A minibinder against a PC4 C-terminal domain-containing protein

The surface covered by the binder was a stretch of β-strands and nearby loops, including the amino-terminal segment, on a transcriptional coactivator p15 (PC4) C-terminal domain-containing protein from Planctomycetota. All structures and outcomes described here were computed, and none rests on a binding measurement.

Target sequence, possibly one domain of the protein: MKPVHVIRLRGITASVFANIAETKNGDVTFHKVSMQRTYKDGSEFKTTSTFGRDDLPIVRLLTDRAWQFILDTEATRGREENSAE

Starting binder, a helical protein of 70 residues: SSVDDFTPDQWNFVEFLWMYLKEGGEIADLIITVMKKTGRSEADAARFLRDVKKAKTYDEAAAAFAKLLN

Co-folded model of the target and the binder:
Amino acid sequence: MKPVHVIRLRGITASVFANIAETKNGDVTFHKVSMQRTYKDGSEFKTTSTFGRDDLPIVRLLTDRAWQFILDTEATRGREENSAE
Amino acid sequence: SSVDDFTPDQWNFVEFLWMYLKEGGEIADLIITVMKKTGRSEADAARFLRDVKKAKTYDEAAAAFAKLLN
């Protein structure tokens, strides 16, 4: 699935993916976040899910931004679904 | 291959390539990475990266990647 939002800063990426769960009250959209760091090893760019000390302020910023995006997106989707009824 | 079948890793890879080039990165920096990720030739990787550099949207870059994987 295509990410619905991507936030990048200084080689660190937060990618937001939407998933749909079926419930007895209908379909619910929920979001998950993939965090990764891209680095160069020789001539090849590689990714990792580990972060050094100086990466952590960026991770904090990106997770906060992803969190805000998800909250806004889920609130808007909930209003649209309720309004359509 | 189609973009509908992309894994999260493939979506993230395309996003990285596209943004690297949009931010002024060189195609030459990415050739080895694309060859190793895809198993394609240097010529095919270079052609793909030129298409990604021209892409105006993330979706266009993803479509180029799907074409490379065919």
């Amino acid at each position: 699935m295509k990410p619905v939002h991507v936030i990048r800063l200084r080689g660190i990426t937060a990618s937001v993916f939407a998933n749909i769960a079926e419930t007895k009250n209908g379909d619910v959209t929920f979001h998950k976040v993939s965090m990764q760091r891209t680095y160069k090893d020789g001539s090849e760019f590689k990714t990792t899910s580990t972060f050094g000390r100086d990466d952590l302020p960026i991770v904090r910023l990106l997770t906060d931004r992803a969190w805000q995006f998800i909250l806004d997106t889920e609130a808007t989707r909930g209003r649209e679904e309720n309004s359509a009824e | 291959s189609s973009v509908d079948d992309f894994t999260p890793d493939q979506w993230n890879f395309v996003e990285f390539l596209w943004m690297y080039l949009k931010e002024g990165g060189e195609i030459a920096d990415l050739i080895i990475t694309v060859m190793k990720k895809t198993g394609r030739s240097e010529a095919d990787a270079a052609r793909f990266l030129r298409d990604v550099k021209k892409a105006k949207t993330y979706d266009e870059a993803a479509a180029a990647f799907a074409k490379l994987l065919n």

The binder's first helix lay across the target's Val6, Arg8, Phe17, Thr38 and Phe45, its second helix met Glu44 and Phe45, and its fourth reached Lys2 and Pro3. Each trial introduced mutations into the working design, the best binder up to that point, and was judged against it.

Trial 1. Pro8Asn and Met35Arg together gave a predicted gain and were carried forward. Asn8, in the first helix, rested against the target's Phe17 as proline had, while position 35, in the second helix, made no lasting contact before or after. Nearby, the binder's Asn12 acquired a hydrogen bond to the target's Ser34, and Thr33 and Asp59 settled against the target's Phe45 and Lys2, respectively. A backbone hydrogen bond from the binder's Phe6 to the target's Met1 disappeared. Neither mutation could be credited separately.

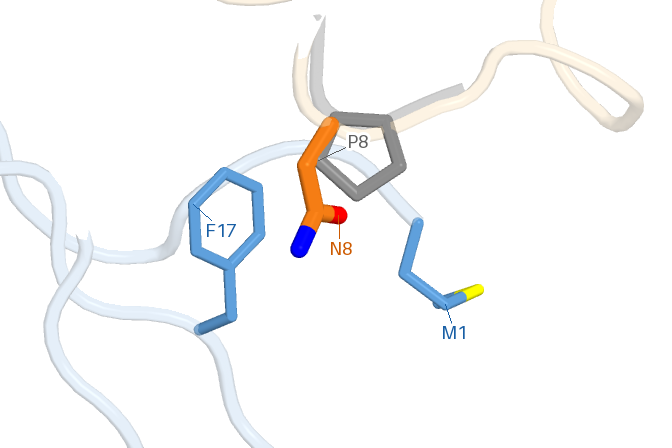
Pro8Asn near Met1 and Phe17, with the old side chain in gray, the new one in orange and target residues in blue. Only one of the repeated predictions is pictured each time, with dashes for its possible hydrogen bonds; a bond that most other predictions lack is treated as absent in the text.

Trial 2. Asn8Gln ranked worse and was discarded. The longer amide still lay on the target's Phe17, and the Phe6 backbone bond returned, but the binder lost the Asn12 bond to Ser34 and the packing of Asp59 on Lys2. The extra methylene may have shifted how the helix sat.

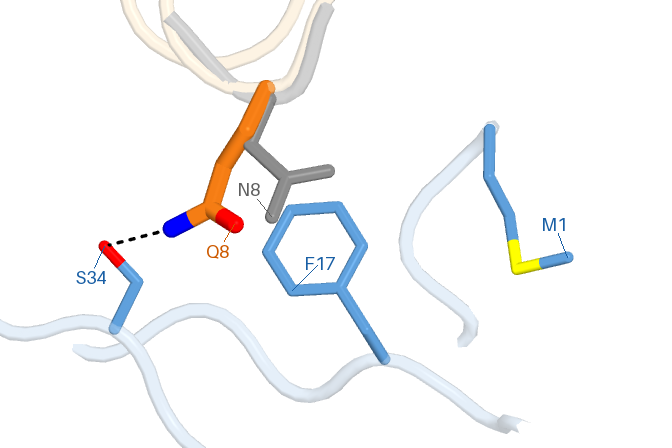
Asn8Gln with the target's Met1, Phe17 and Ser34.

Trial 3. With Trp11Leu and Tyr58Ser, predicted binding was far weaker, and no reliable complex emerged. Trp11, in the first helix, had covered the target's Met1, Lys2 and Pro3 and hydrogen-bonded to the Met1 backbone. Tyr58, in the fourth, had lain against Lys2 and Pro3. Removing both rings probably left this segment without a broad surface to rest on, and leucine had no side-chain donor for the hydrogen bond. The working design stayed.

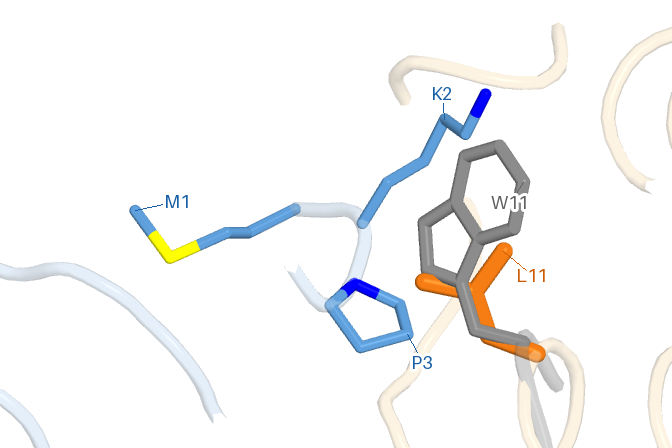
Trp11Leu beside the target's Met1, Lys2 and Pro3.

Trial 4. Asn8Pro with Glu15Lys was far inferior by the score and was dropped, the binder's placement having become uncertain. Glu15, in the first helix, had touched the target's Val6 and formed a salt bridge with Arg8. Since proline at position 8 had been compatible with the starting complex, suspicion fell mainly on the lysine, whose positive charge would be expected to repel the arginine.

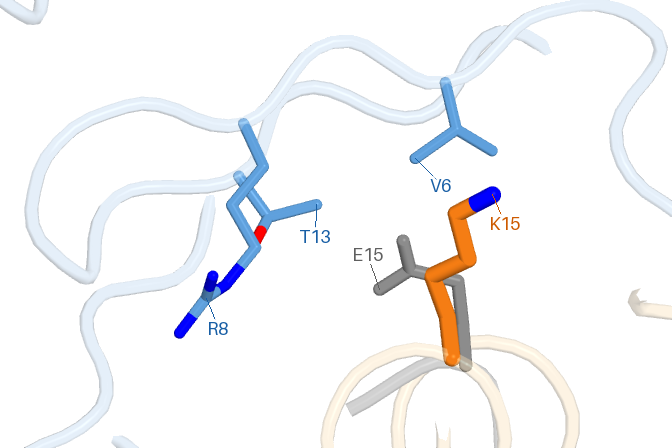
Glu15Lys with the target's Val6, Arg8 and Thr13.

Trial 5. Tyr20Glu and Glu23Ser, both in the first helix, brought a large predicted loss and were rejected. Tyr20 had packed against the target's Phe45, whereas Glu23 had only grazed Arg8. A carboxylate is a poor partner for a phenyl face, which made position 20 the likelier cause, although the variant yielded no dependable structure to check.

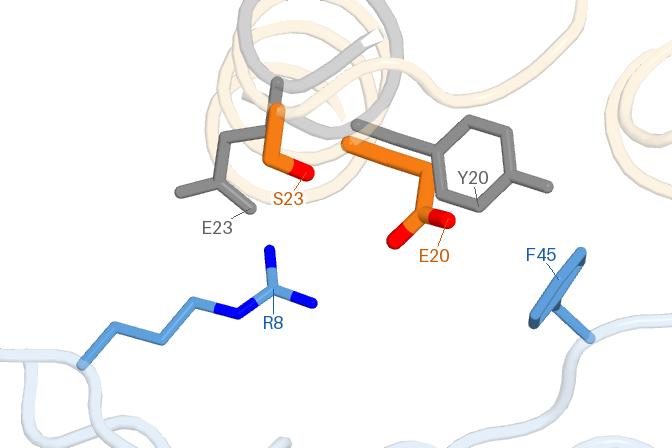
Tyr20Glu and Glu23Ser near the target's Arg8 and Phe45.

Trial 6. The combination of Tyr20Arg and Lys36Arg ranked far worse, could not be placed with confidence and was set aside. Lys36, in the second helix, had lain along the target's Glu44 and formed a salt bridge with it. Arginine preserved that charge, so the loss of the tyrosine ring from Phe45 seemed the more disruptive change, though the two were not separated.

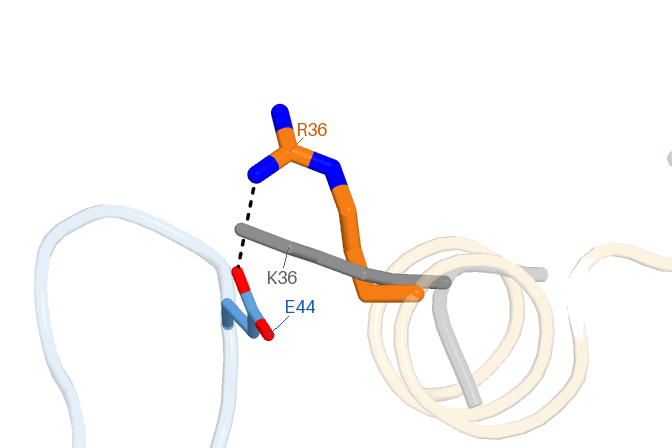
Lys36Arg next to the target's Glu44.

Trial 7. Trp11Tyr and Glu15Ala made predicted binding much weaker and were not kept. No credible binding mode remained. Tyrosine was aromatic but smaller than the indole that had spanned the target's Met1 to Pro3, and it carried its hydrogen-bond donor elsewhere. Alanine offered little reach toward Val6 or Arg8. Either change might have been responsible.

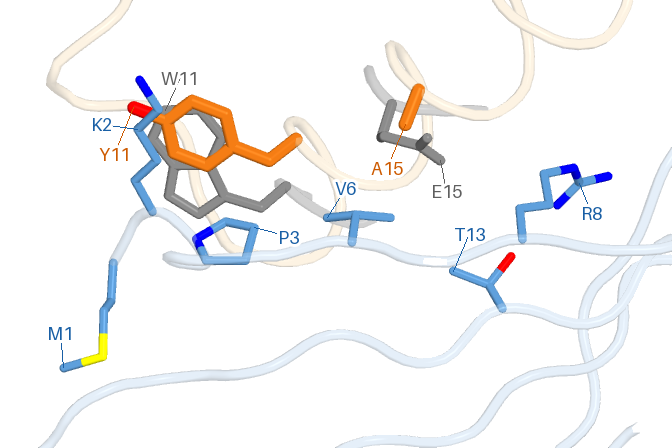
Trp11Tyr and Glu15Ala with the target's Met1, Lys2, Pro3, Val6, Arg8 and Thr13.

Trial 8. A large predicted loss followed Glu15Asp, Ile32Arg and Thr33Ser, and the working design stood. In the second helix, Ile32 had merely brushed the target's Ser43 and Glu44, while Thr33 had packed on Phe45 and hydrogen-bonded to its backbone. Serine kept the hydroxyl but lacked the methyl group, and aspartate kept the charge facing Arg8 but shortened its reach. With the arrangement of the complex unresolved, the cause could not be assigned.

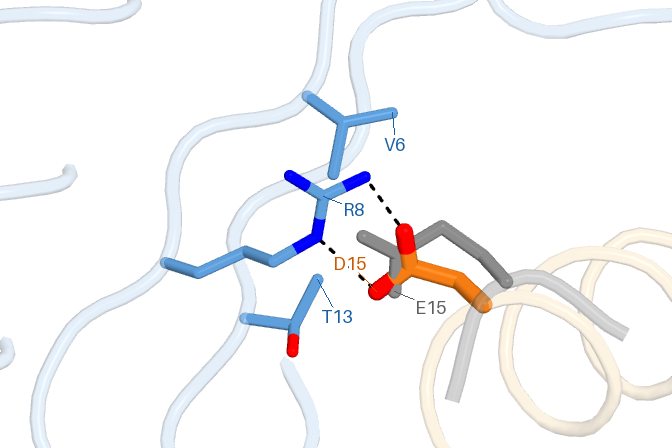
Glu15Asp facing the target's Val6, Arg8 and Thr13.

Trial 9. Phe6Tyr, Tyr20Trp and Leu30His were together far inferior by the score and were abandoned, again without a trustworthy complex. Phe6, in a loop, had made only marginal contact with the target's Met1, but Tyr20 and the second helix's Leu30 had both pressed on Phe45. A bulkier ring and a more polar neighbor may have spoiled the fit around that phenylalanine.

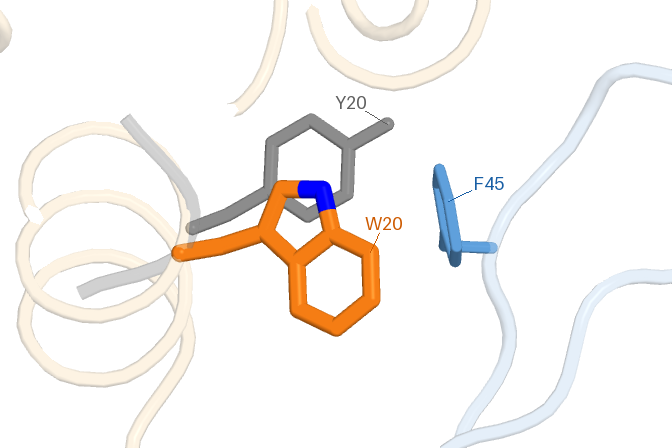
Tyr20Trp beside the target's Phe45, with the variant laid onto the earlier design's pose.

Trial 10. Glu15Tyr strengthened predicted binding and entered the working design. The salt bridge to the target's Arg8 gave way to a ring that packed against both Val6 and Arg8. An aromatic face suits a valine and can also lie along an arginine, so broader packing plausibly outweighed the lost charge pair. The binder's Phe6 regained its backbone bond to Met1, while the Asn12 bond to Ser34 and the packing of Asp59 on Lys2 were lost.

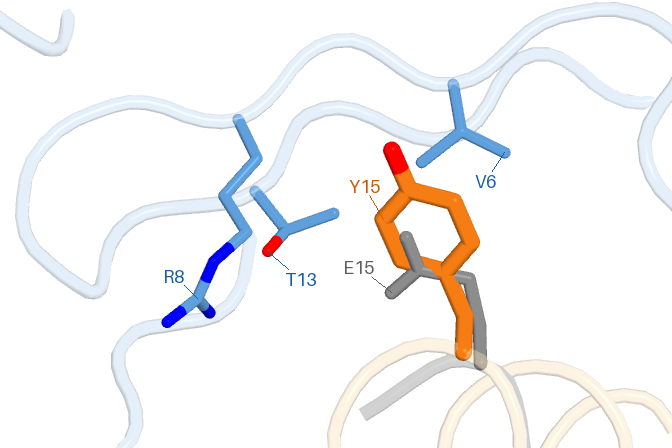
Glu15Tyr with the target's Val6, Arg8 and Thr13.

Trial 11. Tyr15Glu, Met19Leu and Glu23Met ranked much worse and were discarded, leaving no convincing complex. All three altered first-helix partners of the target's Arg8: Tyr15 and Met19 had packed against it, and Glu23 had by then formed a salt bridge with it. Glutamate at position 15 had supported a complex earlier, so branching at position 19 or the loss of charge at 23 probably added to the damage.

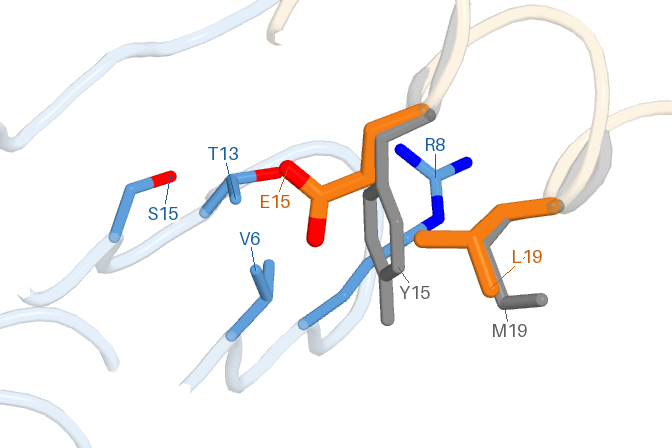
Tyr15Glu and Met19Leu near the target's Val6, Arg8, Thr13 and Ser15, with the variant laid onto the earlier design's pose.

Trial 12. Asn8Gln, Asn12His and Ala28Lys were superior by the score, and all were carried forward. In the first helix, Asn12 had hydrogen-bonded to the target's Ser15, whereas the larger His12 packed against Thr13, Gln36 and Thr47, a polar patch suited to an imidazole ring. Gln8 stayed on Phe17, and position 28, in the second helix, had no persistent contact as either residue. Because Asn8Gln alone had ranked worse earlier, histidine was the most plausible source of the predicted gain, but it was not tested alone.

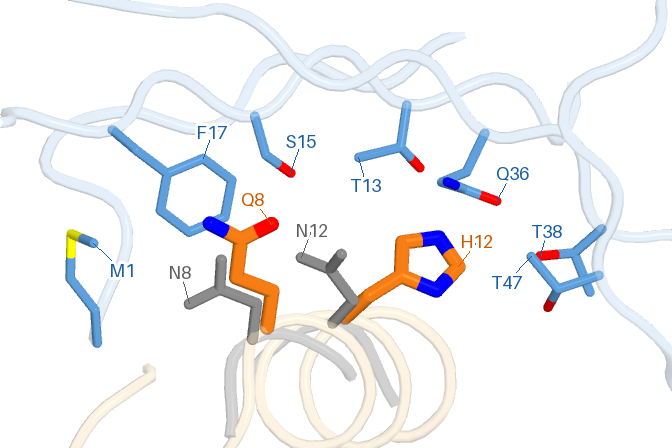
Asn12His and Asn8Gln with the target's Met1, Thr13, Ser15, Phe17, Gln36, Thr38 and Thr47.

Trial 13. Tyr58Phe and Asp59Ile, in the fourth helix, caused a large predicted loss and were rejected. Phe58 still met the target's Pro3, but Ile59 could only rest against Lys2, where aspartate had made a salt bridge. The binder also lost the Phe6 backbone bond and the His12 contact with Thr47. New hydrogen bonds from Asp9 to Gln36 and His12 to Ser34, and packing of Trp11 on Phe17, did not compensate. The missing charge pair was a likely contributor, though the tyrosine hydroxyl went with it.

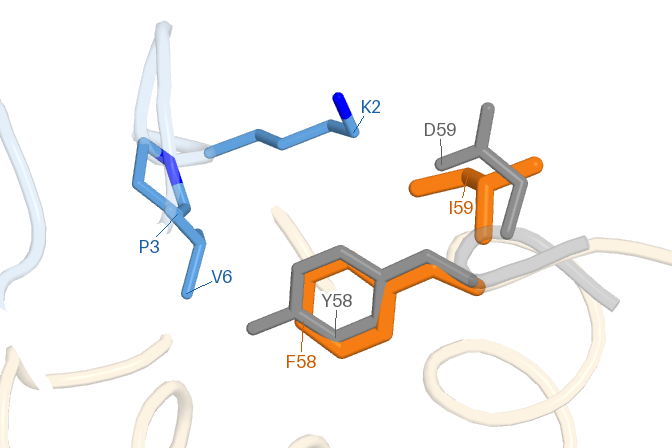
Tyr58Phe and Asp59Ile near the target's Lys2, Pro3 and Val6.

Trial 14. Trp11Ile left predicted binding far weaker, with no well-defined complex, and tryptophan was retained. This single mutation isolated the importance of position 11. A small, branched side chain presumably could neither cover the target's Met1 to Pro3 nor replace the hydrogen bond to the Met1 backbone, in keeping with the leucine and tyrosine variants.

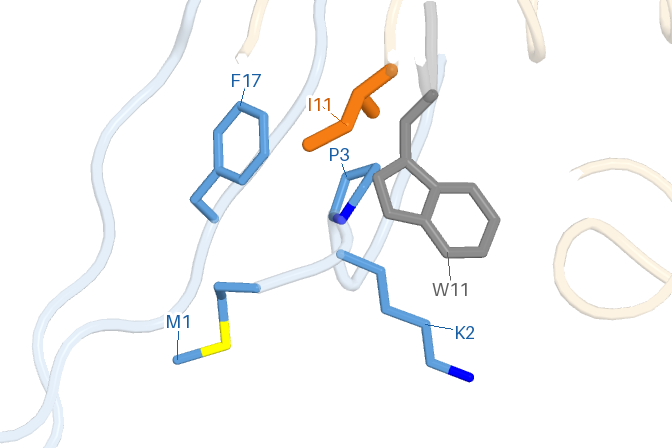
Trp11Ile with the target's Met1, Lys2, Pro3 and Phe17.

Trial 15. Phe16Ile ranked worse and was not adopted. The phenyl ring, in the first helix, had packed against the target's Thr38 and Phe45, but isoleucine scarcely reached Thr38. The binder's Trp11 also lost its hydrogen bond to Met1, and Thr33 its packing on Phe45. Hydrophobicity without the ring's reach was apparently insufficient.

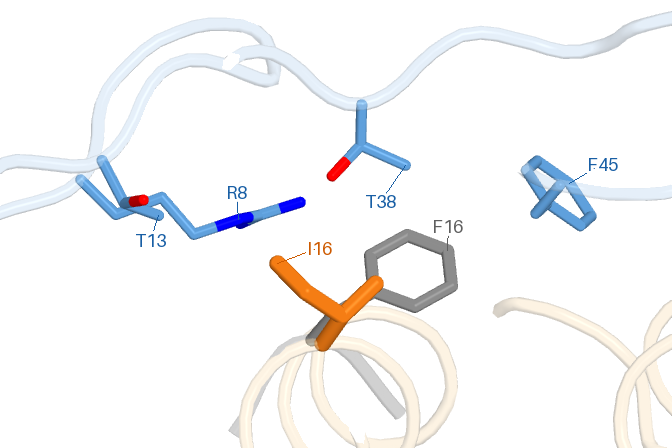
Phe16Ile among the target's Arg8, Thr13, Thr38 and Phe45.

Trial 16. Lys36Pro was inferior by the score, and lysine was kept. Proline gave up the salt bridge to the target's Glu44 and hardly contacted it, and may also have strained the second helix. The contacts of the binder's Phe6, Asp9, Trp11 and His12 shifted as in trial 13.

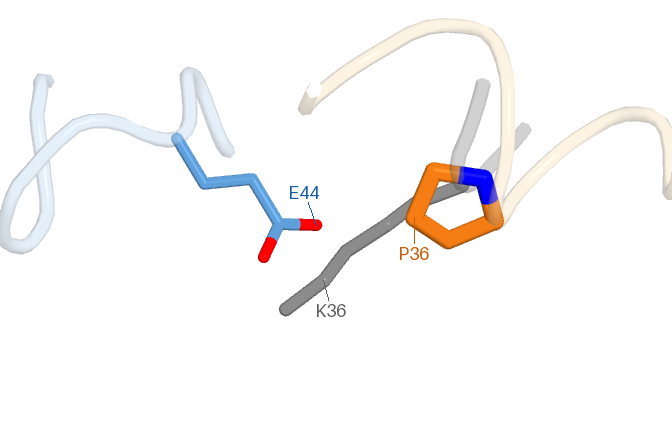
Lys36Pro beside the target's Glu44.

The best design was the one reached in trial 12. It ranked far better than the start, had a confidently predicted interface, and differed by Pro8Gln, Asn12His, Glu15Tyr, Ala28Lys and Met35Arg.

Final sequence: SSVDDFTQDQWHFVYFLWMYLKEGGEIKDLIITVRKKTGRSEADAARFLRDVKKAKTYDEAAAAFAKLLN

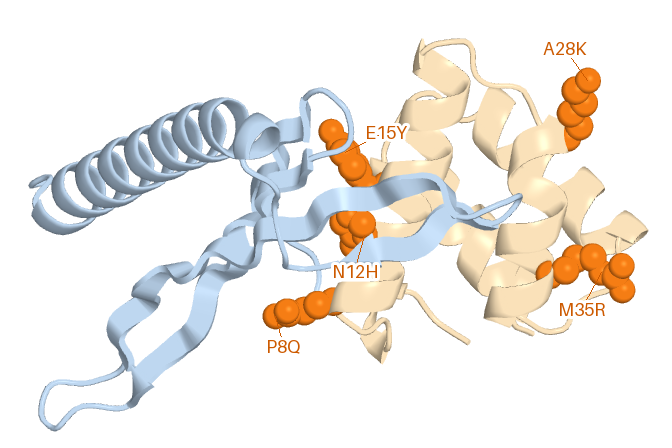
The final complex, with the target in pale blue, the binder in pale orange and side chains that differ from the start as orange spheres.

The predictions favored a first helix rich in rings. Single mutations gave the clearest evidence, supporting Trp11 over the target's Met1 to Pro3, Tyr15 against Val6 and Arg8, and Phe16 against Thr38 and Phe45. Combined mutations suggested keeping the binder's Tyr20, Leu30 and Thr33 around Phe45, Met19 along Arg8, and His12 on the polar patch at Thr13, Gln36 and Thr47. Around this packing, the favored design held complementary charges: the binder's Glu23 for Arg8, Lys36 for Glu44, and Asp59, next to Tyr58, for Lys2.

The predictions disfavored smaller side chains at binder positions 11 and 16 and proline at 36. Less certainly, they also disfavored a positive or short residue at 15, a charged or bulkier one at 20, and the loss of the acid at 59.